# An antibody Fv against a Mycobacteroides DUF732 protein

The target, a DUF732 domain-containing protein from Mycobacteroides: MKVGRVSTLVGMAFLSLVNVTTPAARADDTDAEFVRQLNAAGIQTTGTKTGIGNDGRFICNALKMGYAQTSVQYYVKSQYPGYNEANARRFMSIATSTYCPNL

The starting antibody Fv: VH: QVQLVQSGAEVKKPGASVKVSCKASGYTFTDYSISWVRQAPGQGLEWMGVIFDGDQTKYAQKLQGRVTMTTDTSTSTAYMELRSLRSDDTAVYYCARTRKGPFDVWGQGTTVTVSS VL: DIQMTQSPSSLSASVGDRVTITCRASEDIYDLLSWYQQKPGKAPKLLIYAASTLQTGVPSRFSGSGSGTDFTLTISSLQPEDFATYYCQQYLFPATFGQGTKLEIK

Predicted starting complex, target first:
Amino acid sequence: MKVGRVSTLVGMAFLSLVNVTTPAARADDTDAEFVRQLNAAGIQTTGTKTGIGNDGRFICNALKMGYAQTSVQYYVKSQYPGYNEANARRFMSIATSTYCPNL
Amino acid sequence: QVQLVQSGAEVKKPGASVKVSCKASGYTFTDYSISWVRQAPGQGLEWMGVIFDGDQTKYAQKLQGRVTMTTDTSTSTAYMELRSLRSDDTAVYYCARTRKGPFDVWGQGTTVTVSS
Amino acid sequence: DIQMTQSPSSLSASVGDRVTITCRASEDIYDLLSWYQQKPGKAPKLLIYAASTLQTGVPSRFSGSGSGTDFTLTISSLQPEDFATYYCQQYLFPATFGQGTKLEIK
């Protein structure tokens, strides 16, 4: 069987390759959910989705290790200097609910 | 019984790297984080950084880019690697475990000498 | 970073003296402060945490007080084995140390 159908598949594959290279398709679902909830709470974020997710996981680990909430809140403000106390606490709450809900 | 035992003394040339190990025993390794602290001859204590379970780290800003901290939970061992060594990196390097912030158990220290 | 300033840098005292060492934080650290003793050639040893809580096994002549920015370590009756350098450390995250206080026994 001649595969003039191969030309059609190659054409579709070309379109797929162009569209598949978008960076958004590679985002971690958990990190995307974290950023989405921060945005929904009106909390501005800076940096990459992965970087923000790493901060969220760090918060969770520190709280699991028994660090006081004030210590972890100080860390958040050091990473996001524009945050007031309310934003830092809300960032921590959303991080906890996202990365360590059993805390 | 709770112990942190560090690897032996090292002599290095400028530009080299050093990797110090810290083996924990007598407790559940993942229940504590490990901090690294150094002390140059005749000087005070300088915090270098911390590693939590799951490879989450925070480094002192002056060492950012030159230091890597890791753990191997299967051997209950923490590692600190310092790269691009300079003579002012000559110090005793300590590991210390921490939970809630205080450093309640310290390793014996590892002397690293950087000389031409 | 939170800067910790100890005072004095060194002092000399006699056995039996009451000794006071102070530590000041550049911003409010609540009670999140520990004190360490270090003897020559040895690793530091935790004495006090949470500003005033004595670590298990530490003699009761050691005490800590303070909150906020100003903290004090007191040795009520100095003993020969108390010759050492003392460090405060804040543990808001990340930790920083004071520069140390060297205690010499006359």
């Amino acid at each position: 069987m001649k595969v003039g159908r191969v030309s059609t598949l190659v054409g579709m594959a070309f379109l797929s390759l162009v569209n598949v290279t978008t960076p958004a398709a590679r985002a971690d679902d958990t990190d995307a959910e974290f950023v989405r909830q921060l945005n929904a709470a009106g909390i501005q974020t800076t940096g990459t989705k992965t970087g923000i997710g790493n901060d969220g996981r760090f918060i969770c680990n520190a709280l699991k290790m028994g660090y006081a909430q004030t210590s972890v809140q100080y860390y958040v403000k050091s990473q996001y200097p524009g945050y007031n106390e309310a934003n830092a606490r809300r960032f921590m709450s959303i991080a906890t609910s996202t990365y360590c809900p059993n805390l | 019984q709770v112990q942190l035992v560090q690897s032996g003394a090292e002599v290095k040339k400028p530009g080299a790297s050093v990797k110090v190990s810290c083996k924990a025993s007598g407790y559940t390794f993942t229940d504590y984080s490990i901090s690294w602290v150094r002390q140059a001859p005749g000087q005070g204590l300088e915090w270098m950084g911390v590693i939590f379970d799951g490879d989450q780290t925070k480094y002192a800003q002056k060492l950012q880019g030159r230091v890597t901290m890791t753990t191997d939970t299967s051997t209950s061992t923490a590692y600190m690697e310092l790269r691009s060594l300079r003579s002012d990196d000559t110090a005793v390097y300590y590991c210390a475990r921490t939970r809630k912030g205080p450093f309640d158990v310290w390793g014996q220290g590892t002397t690293v000498t950087v000389s031409s | 970073d939170i800067q910790m300033t100890q005072s004095p840098s060194s002092l000399s005292a006699s056995v039996g003296d009451r000794v006071t060492i102070t530590c000041r934080a550049s911003e409010d650290i609540y009670d999140l402060l520990s004190w360490y003793q270090q003897k020559p050639g040895k690793a530091p040893k935790l004495l006090i945490y949470a500003a005033s809580t004595l670590q298990t096994g530490v003699p009761s002549r050691f005490s800590g007080s303070g909150s906020g920015t100003d903290f004090t370590l007191t040795i009520s009756s100095l003993q020969p084995e108390d010759f050492a350098t003392y460090y405060c450390q804040q543990y808001l995250f990340p930790a920083t140390f004071g520069q140390g206080t060297k205690l010499e026994i006359k």

The site was mostly helical. One stretch of the target presented Asn54, Arg57, Phe58, Asn61, Ala62 and Met65, a loop carried Gly66 to Ala68, and a second stretch supplied Thr70, Ser71, Tyr74, Tyr75, Ser78 and Gln79. Antibody residues are marked heavy or light and numbered sequentially along each chain. All structures were computed, so every effect on binding is a prediction, not a measurement. Each round mutated the best design so far, the incumbent.

## The CDRs across the two helices

Round 1 made heavy Gln56Phe in CDR-H2, where the glutamine lay against target Arg57 and Phe58. The modelled interface improved, and the variant became the incumbent. The ring kept both neighbours and also reached target Asn54 and Asn61, probably helping by covering more of the helix.

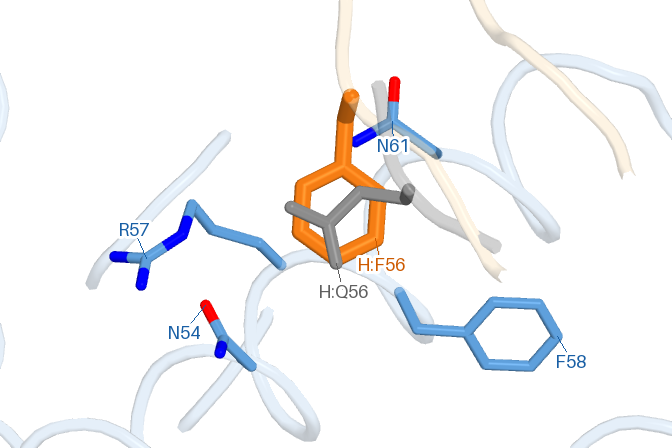
Heavy Gln56Phe, with the old side chain gray, the new one orange, and target Asn54, Arg57, Phe58 and Asn61 blue. Each close-up shows one of several predicted models, with close polar atoms joined by dashes; the text goes by what most predictions agree on, which may be fewer bonds.

Round 2 combined heavy Thr98Met, light Glu27Val and light Tyr91Leu. The glutamate had hydrogen-bonded to target Tyr74, while the threonine and tyrosine only grazed target Tyr67 and Ser71, respectively. The modelled interface deteriorated sharply. No reliable pose emerged, so contacts could not explain the loss.

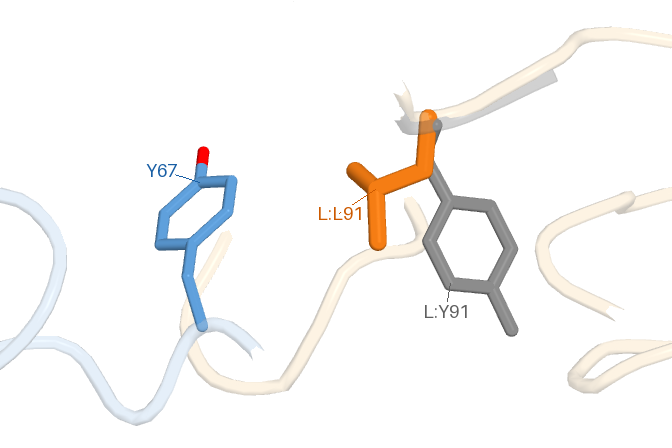
Light Tyr91Leu, overlaid on the incumbent's pose beside target Tyr67.

Round 3 tried heavy Phe56Asn, light Leu32Gln and light Phe93Met. Heavy Phe56 covered the first helix, light Leu32 brushed target Thr70 and Ser71, and light Phe93 rested on target Phe58 and Tyr75. The modelled interface was essentially unchanged, and the incumbent stayed. The asparagine hydrogen-bonded to target Asn61 and the Phe58 backbone, and the methionine added target Ala62 and Tyr67. Hydrogen bonds lost elsewhere, to target Tyr74 and Tyr75, may have offset these gains.

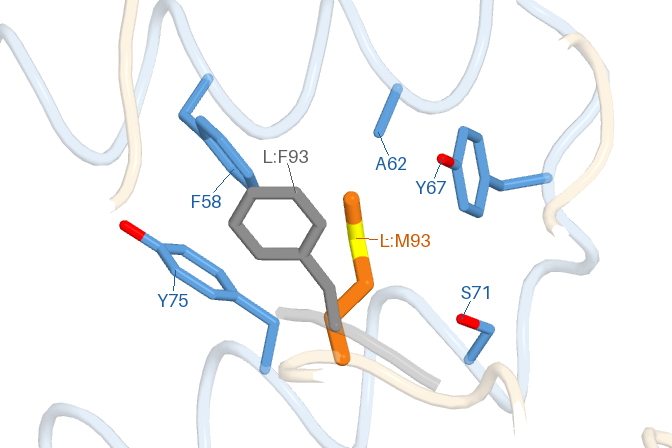
Light Phe93Met among target Phe58, Ala62, Tyr67 and Tyr75.

## Around target Phe58, Met65 and Tyr67

In round 4, heavy Ser33Gln replaced a CDR-H1 serine that scarcely reached target Met65 and Tyr67. The modelled interface deteriorated. Yet the glutamine packed against both and hydrogen-bonded to the tyrosine, so the contacts did not account for the result.

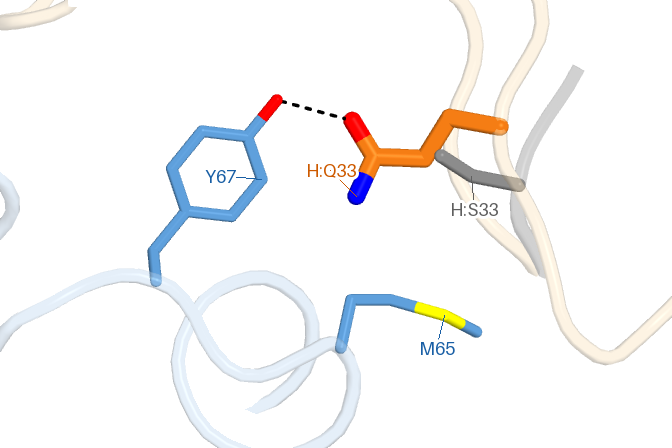
Heavy Ser33Gln beside target Met65 and Tyr67.

Round 5 brought heavy Phe56Leu, light Leu32Gln and light Phe93Leu. Both outgoing rings touched target Phe58, and the outgoing leucine skimmed target Thr70 and Ser71. The modelled interface improved greatly, and all three mutations were carried forward. Heavy Leu56 retained target Asn54, Arg57 and Phe58, while light Gln32 just reached target Ala68. Light Leu93 sat against target Phe58 and Tyr67, its backbone hydrogen-bonding to target Ser71 and the Tyr75 backbone. Round 3 had the same glutamine, which pointed to one or both leucines. Perhaps compact, branched hydrophobic side chains let the loops settle better against the target's rings.

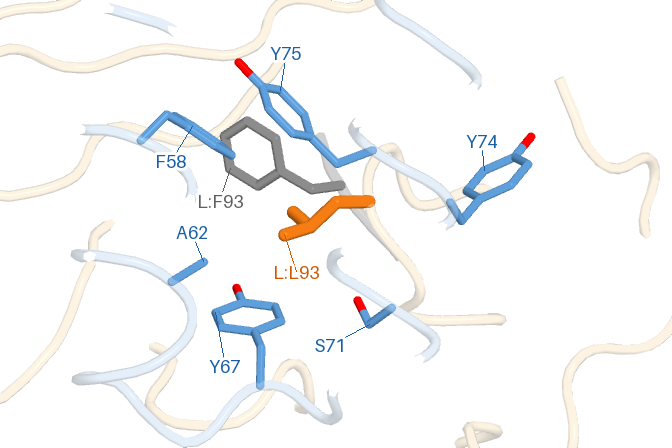
Light Phe93Leu with target Phe58, Tyr67, Ser71 and Tyr75.

Round 6 introduced heavy Asp31Asn, Phe52Tyr and Leu56Trp. The aspartate grazed target Met65, the leucine lay along the first helix, and the phenylalanine nestled among target Phe58, Asn61, Ala62, Met65 and Tyr67. A severe deterioration of the modelled interface followed, leaving no trustworthy pose. The added hydroxyl or the bulky indole may have crowded CDR-H2.

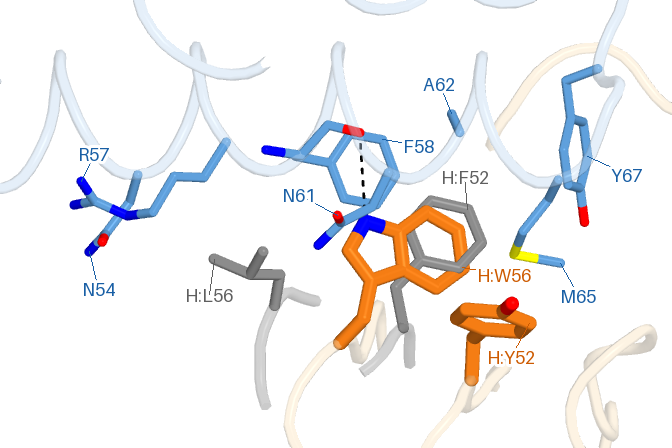
Heavy Phe52Tyr and Leu56Trp with target Arg57, Phe58, Asn61, Met65 and Tyr67.

Round 7 tested heavy Tyr32Lys, at a position in glancing contact with target Met65. The modelled interface held about level, and the mutation was not kept. The lysine touched that methionine just as lightly, suggesting a peripheral position.

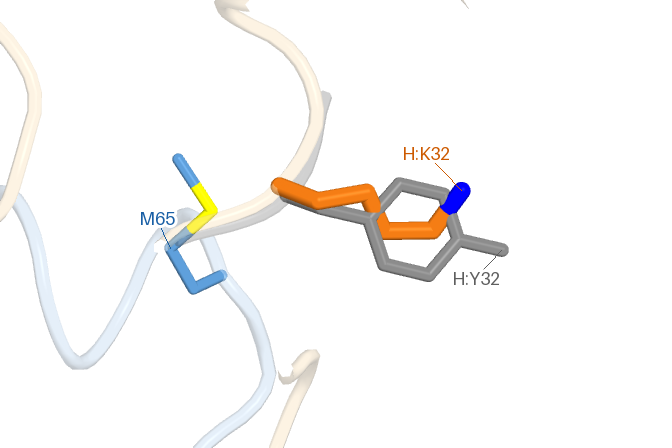
Heavy Tyr32Lys near target Met65.

## The second helix and the connecting loop

Round 8 paired heavy Lys58Glu with light Tyr91Ile. The lysine lay across target Phe58 and Tyr75 and hydrogen-bonded to Ser78 and Gln79; the tyrosine brushed target Tyr67 and Ser71. The modelled interface deteriorated greatly. The glutamate preserved the packing but lost both hydrogen bonds, while the isoleucine's backbone gained one to target Ser71. Losing the lysine's donor group was a plausible cause, though neither mutation was tested alone.

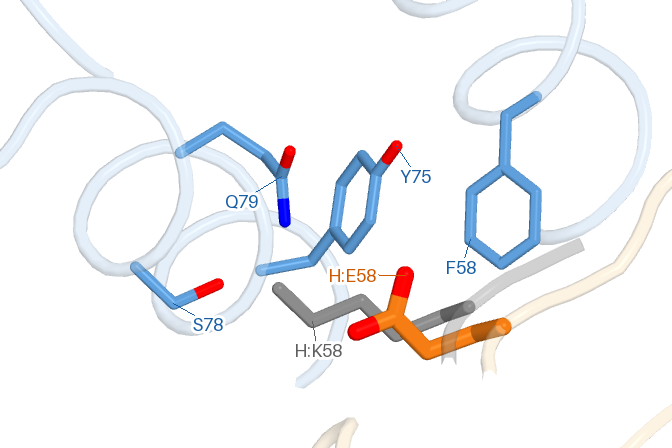
Heavy Lys58Glu with target Phe58, Tyr75, Ser78 and Gln79.

Round 9 placed heavy Thr98Leu and Lys100Leu in CDR-H3, where the threonine skimmed target Tyr67 and the lysine rested on target Gly66. Together they made the modelled interface deteriorate steeply, with no dependable pose. These positions may suit polar side chains better.

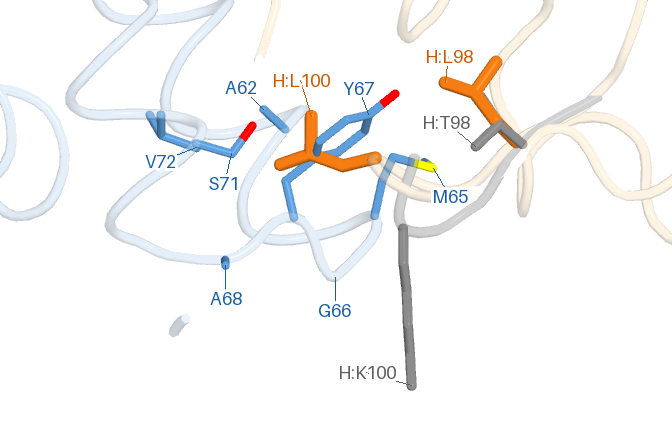
Heavy Thr98Leu and Lys100Leu, overlaid on the incumbent's pose near target Met65, Gly66, Tyr67 and Ala68.

Round 10 joined heavy Ser33Gln to light Tyr30Asp. The serine lay at the fringe of target Met65 and Tyr67, and the tyrosine leaned on target Thr70. The modelled interface improved, making this the incumbent. Heavy Gln33 repeated its round 4 contacts, light Asp30 largely let go of target Thr70, and heavy Arg99 gained a hydrogen bond to the target Met65 backbone. Since the glutamine alone had been unfavourable earlier, the gain presumably depended on the aspartate or on the round 5 background.

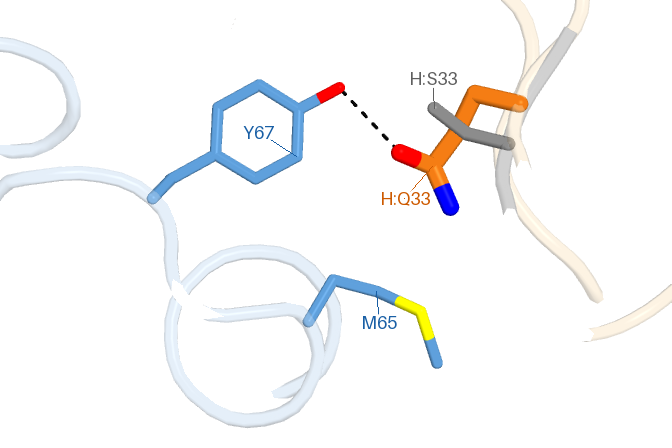
Heavy Ser33Gln with target Met65 and Tyr67.

Round 11 made heavy Gln33Ser and Lys100Ile, replacing the glutamine against target Met65 and Tyr67 and the lysine against target Gly66. The modelled interface deteriorated badly, and the antibody could not be placed with confidence. As in round 9, heavy position 100 had turned hydrophobic, but the reversion could also have been responsible.

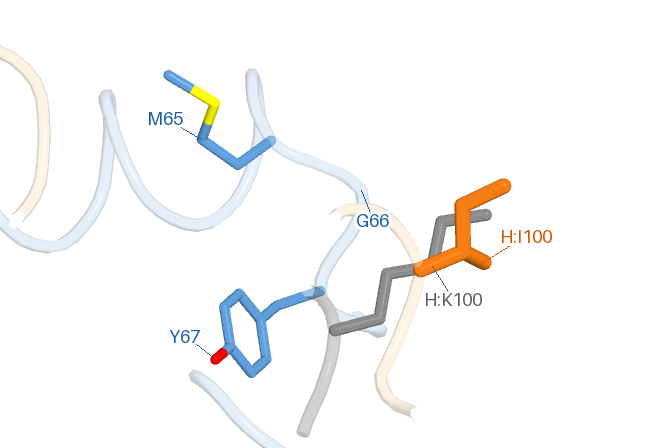
Heavy Lys100Ile beside target Met65, Gly66 and Tyr67.

Round 12 combined heavy Phe52Tyr and Arg99Gly. The ring contacted target Phe58, Asn61, Ala62 and Tyr67, and the arginine bonded to the target Met65 backbone. Deterioration of the modelled interface was severe, and the pose uncertain. The hydroxyl shared with round 6 may have fitted poorly, or glycine may have loosened CDR-H3.

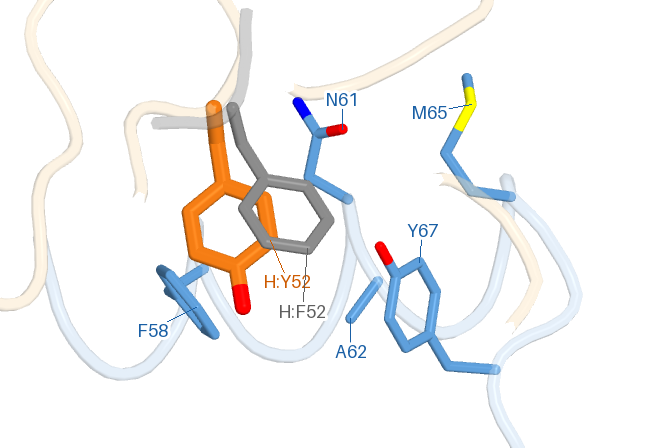
Heavy Phe52Tyr, overlaid on the incumbent's pose among target Phe58, Asn61, Ala62, Met65 and Tyr67.

## CDR-H2 and CDR-L3

Round 13 tested heavy Gly54Lys, at a position with no persistent target contact. The modelled interface deteriorated sharply. The lysine made no lasting contact either, so the cause was possibly indirect: CDR-H2 may need a backbone conformation that glycine adopts more easily.

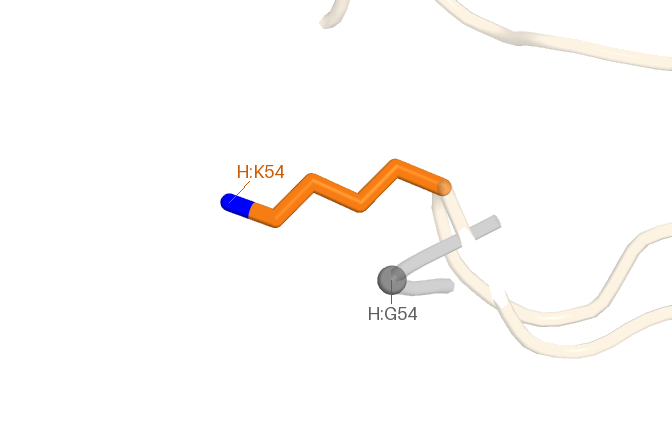
Heavy Gly54Lys, with no target residue near enough to draw.

Round 14 brought heavy Thr57Asn, light Asp30Asn and light Leu92Arg. The threonine grazed target Phe58 and the aspartate target Thr70, while the leucine packed against target Ser71 and Tyr74. The modelled interface deteriorated greatly and offered no credible pose. Putting a charge at the leucine's packing site was one possible cause.

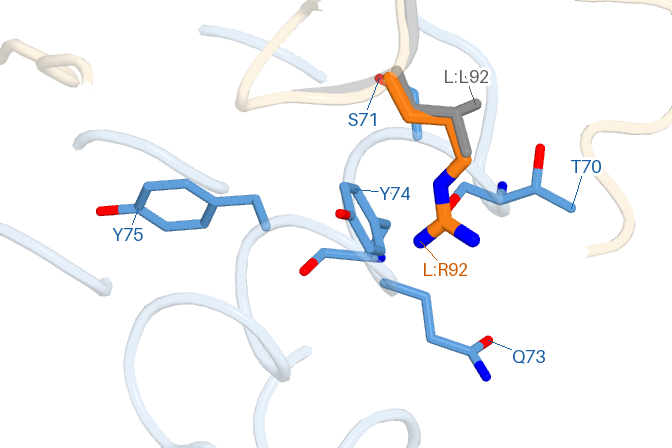
Light Leu92Arg, overlaid on the incumbent's pose near target Thr70, Ser71 and Tyr74.

Round 15 paired heavy Thr98Leu with light Leu93Phe. The threonine brushed target Tyr67; the leucine touched target Phe58 and Tyr67 and made backbone hydrogen bonds to Ser71 and Tyr75. The result was a large deterioration of the modelled interface, without a settled pose. Restoring the ring may have undone the round 5 fit, although every variant replacing heavy Thr98 had fared badly too.

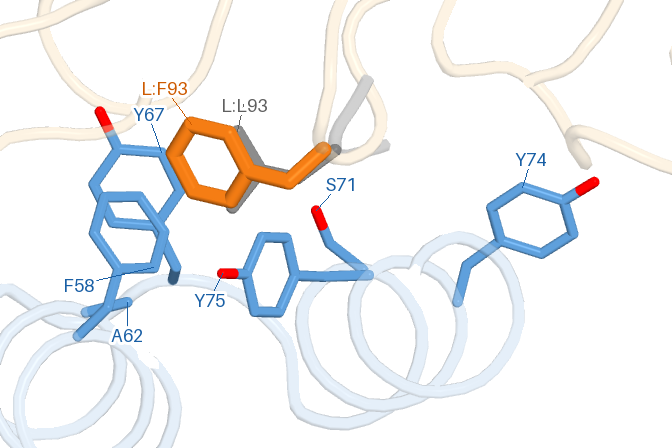
Light Leu93Phe among target Phe58, Tyr67, Ser71 and Tyr75.

Round 16 made light Leu92Trp alone, replacing the leucine against target Ser71 and Tyr74. The modelled interface deteriorated severely, and no reliable pose remained. The indole was probably too large, a reading that also fitted the long arginine of round 14.

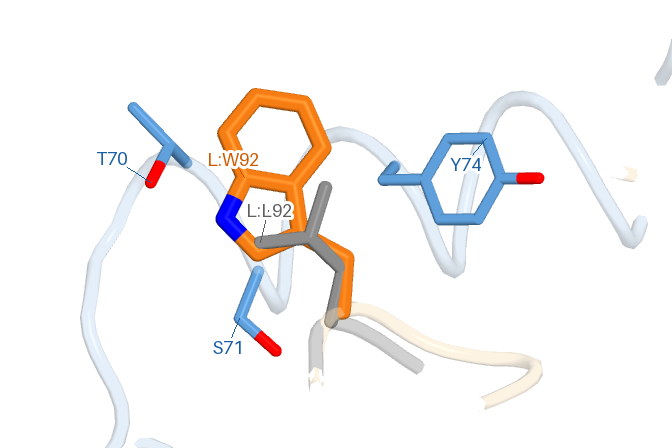
Light Leu92Trp, overlaid on the incumbent's pose beside target Thr70, Ser71 and Tyr74.

## The whole interface

The best design came from round 10, with a confidently modelled interface greatly improved over the start. It carried heavy Ser33Gln and Gln56Leu with light Tyr30Asp, Leu32Gln and Phe93Leu.

Its sequence: VH: QVQLVQSGAEVKKPGASVKVSCKASGYTFTDYQISWVRQAPGQGLEWMGVIFDGDLTKYAQKLQGRVTMTTDTSTSTAYMELRSLRSDDTAVYYCARTRKGPFDVWGQGTTVTVSS VL: DIQMTQSPSSLSASVGDRVTITCRASEDIDDQLSWYQQKPGKAPKLLIYAASTLQTGVPSRFSGSGSGTDFTLTISSLQPEDFATYYCQQYLLPATFGQGTKLEIK

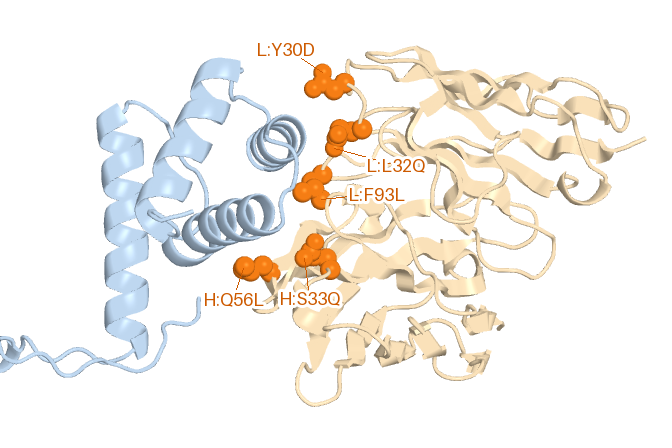
The final complex, with the target pale blue, the antibody pale orange and side chains that differ from the start as orange spheres.

The predictions favoured a hydrophobic centre of moderate bulk: heavy Phe52, heavy Leu56 and light Leu93 around target Phe58, and light Leu92 against target Ser71 and Tyr74. Around it they favoured long polar side chains, with heavy Lys58 bonding to target Ser78 and Gln79, heavy Arg99 to the target Met65 backbone, and heavy Lys100 resting on target Gly66. Heavy Gln33 bonded to target Tyr67 but was favoured only alongside other mutations.

The clearest things to avoid were tryptophan at light 92 and lysine in place of heavy Gly54, each tested alone. Tyrosine at heavy 52, glutamate at heavy 58 and hydrophobic replacements at heavy 98 or 100 were also disfavoured, though seen only in combinations.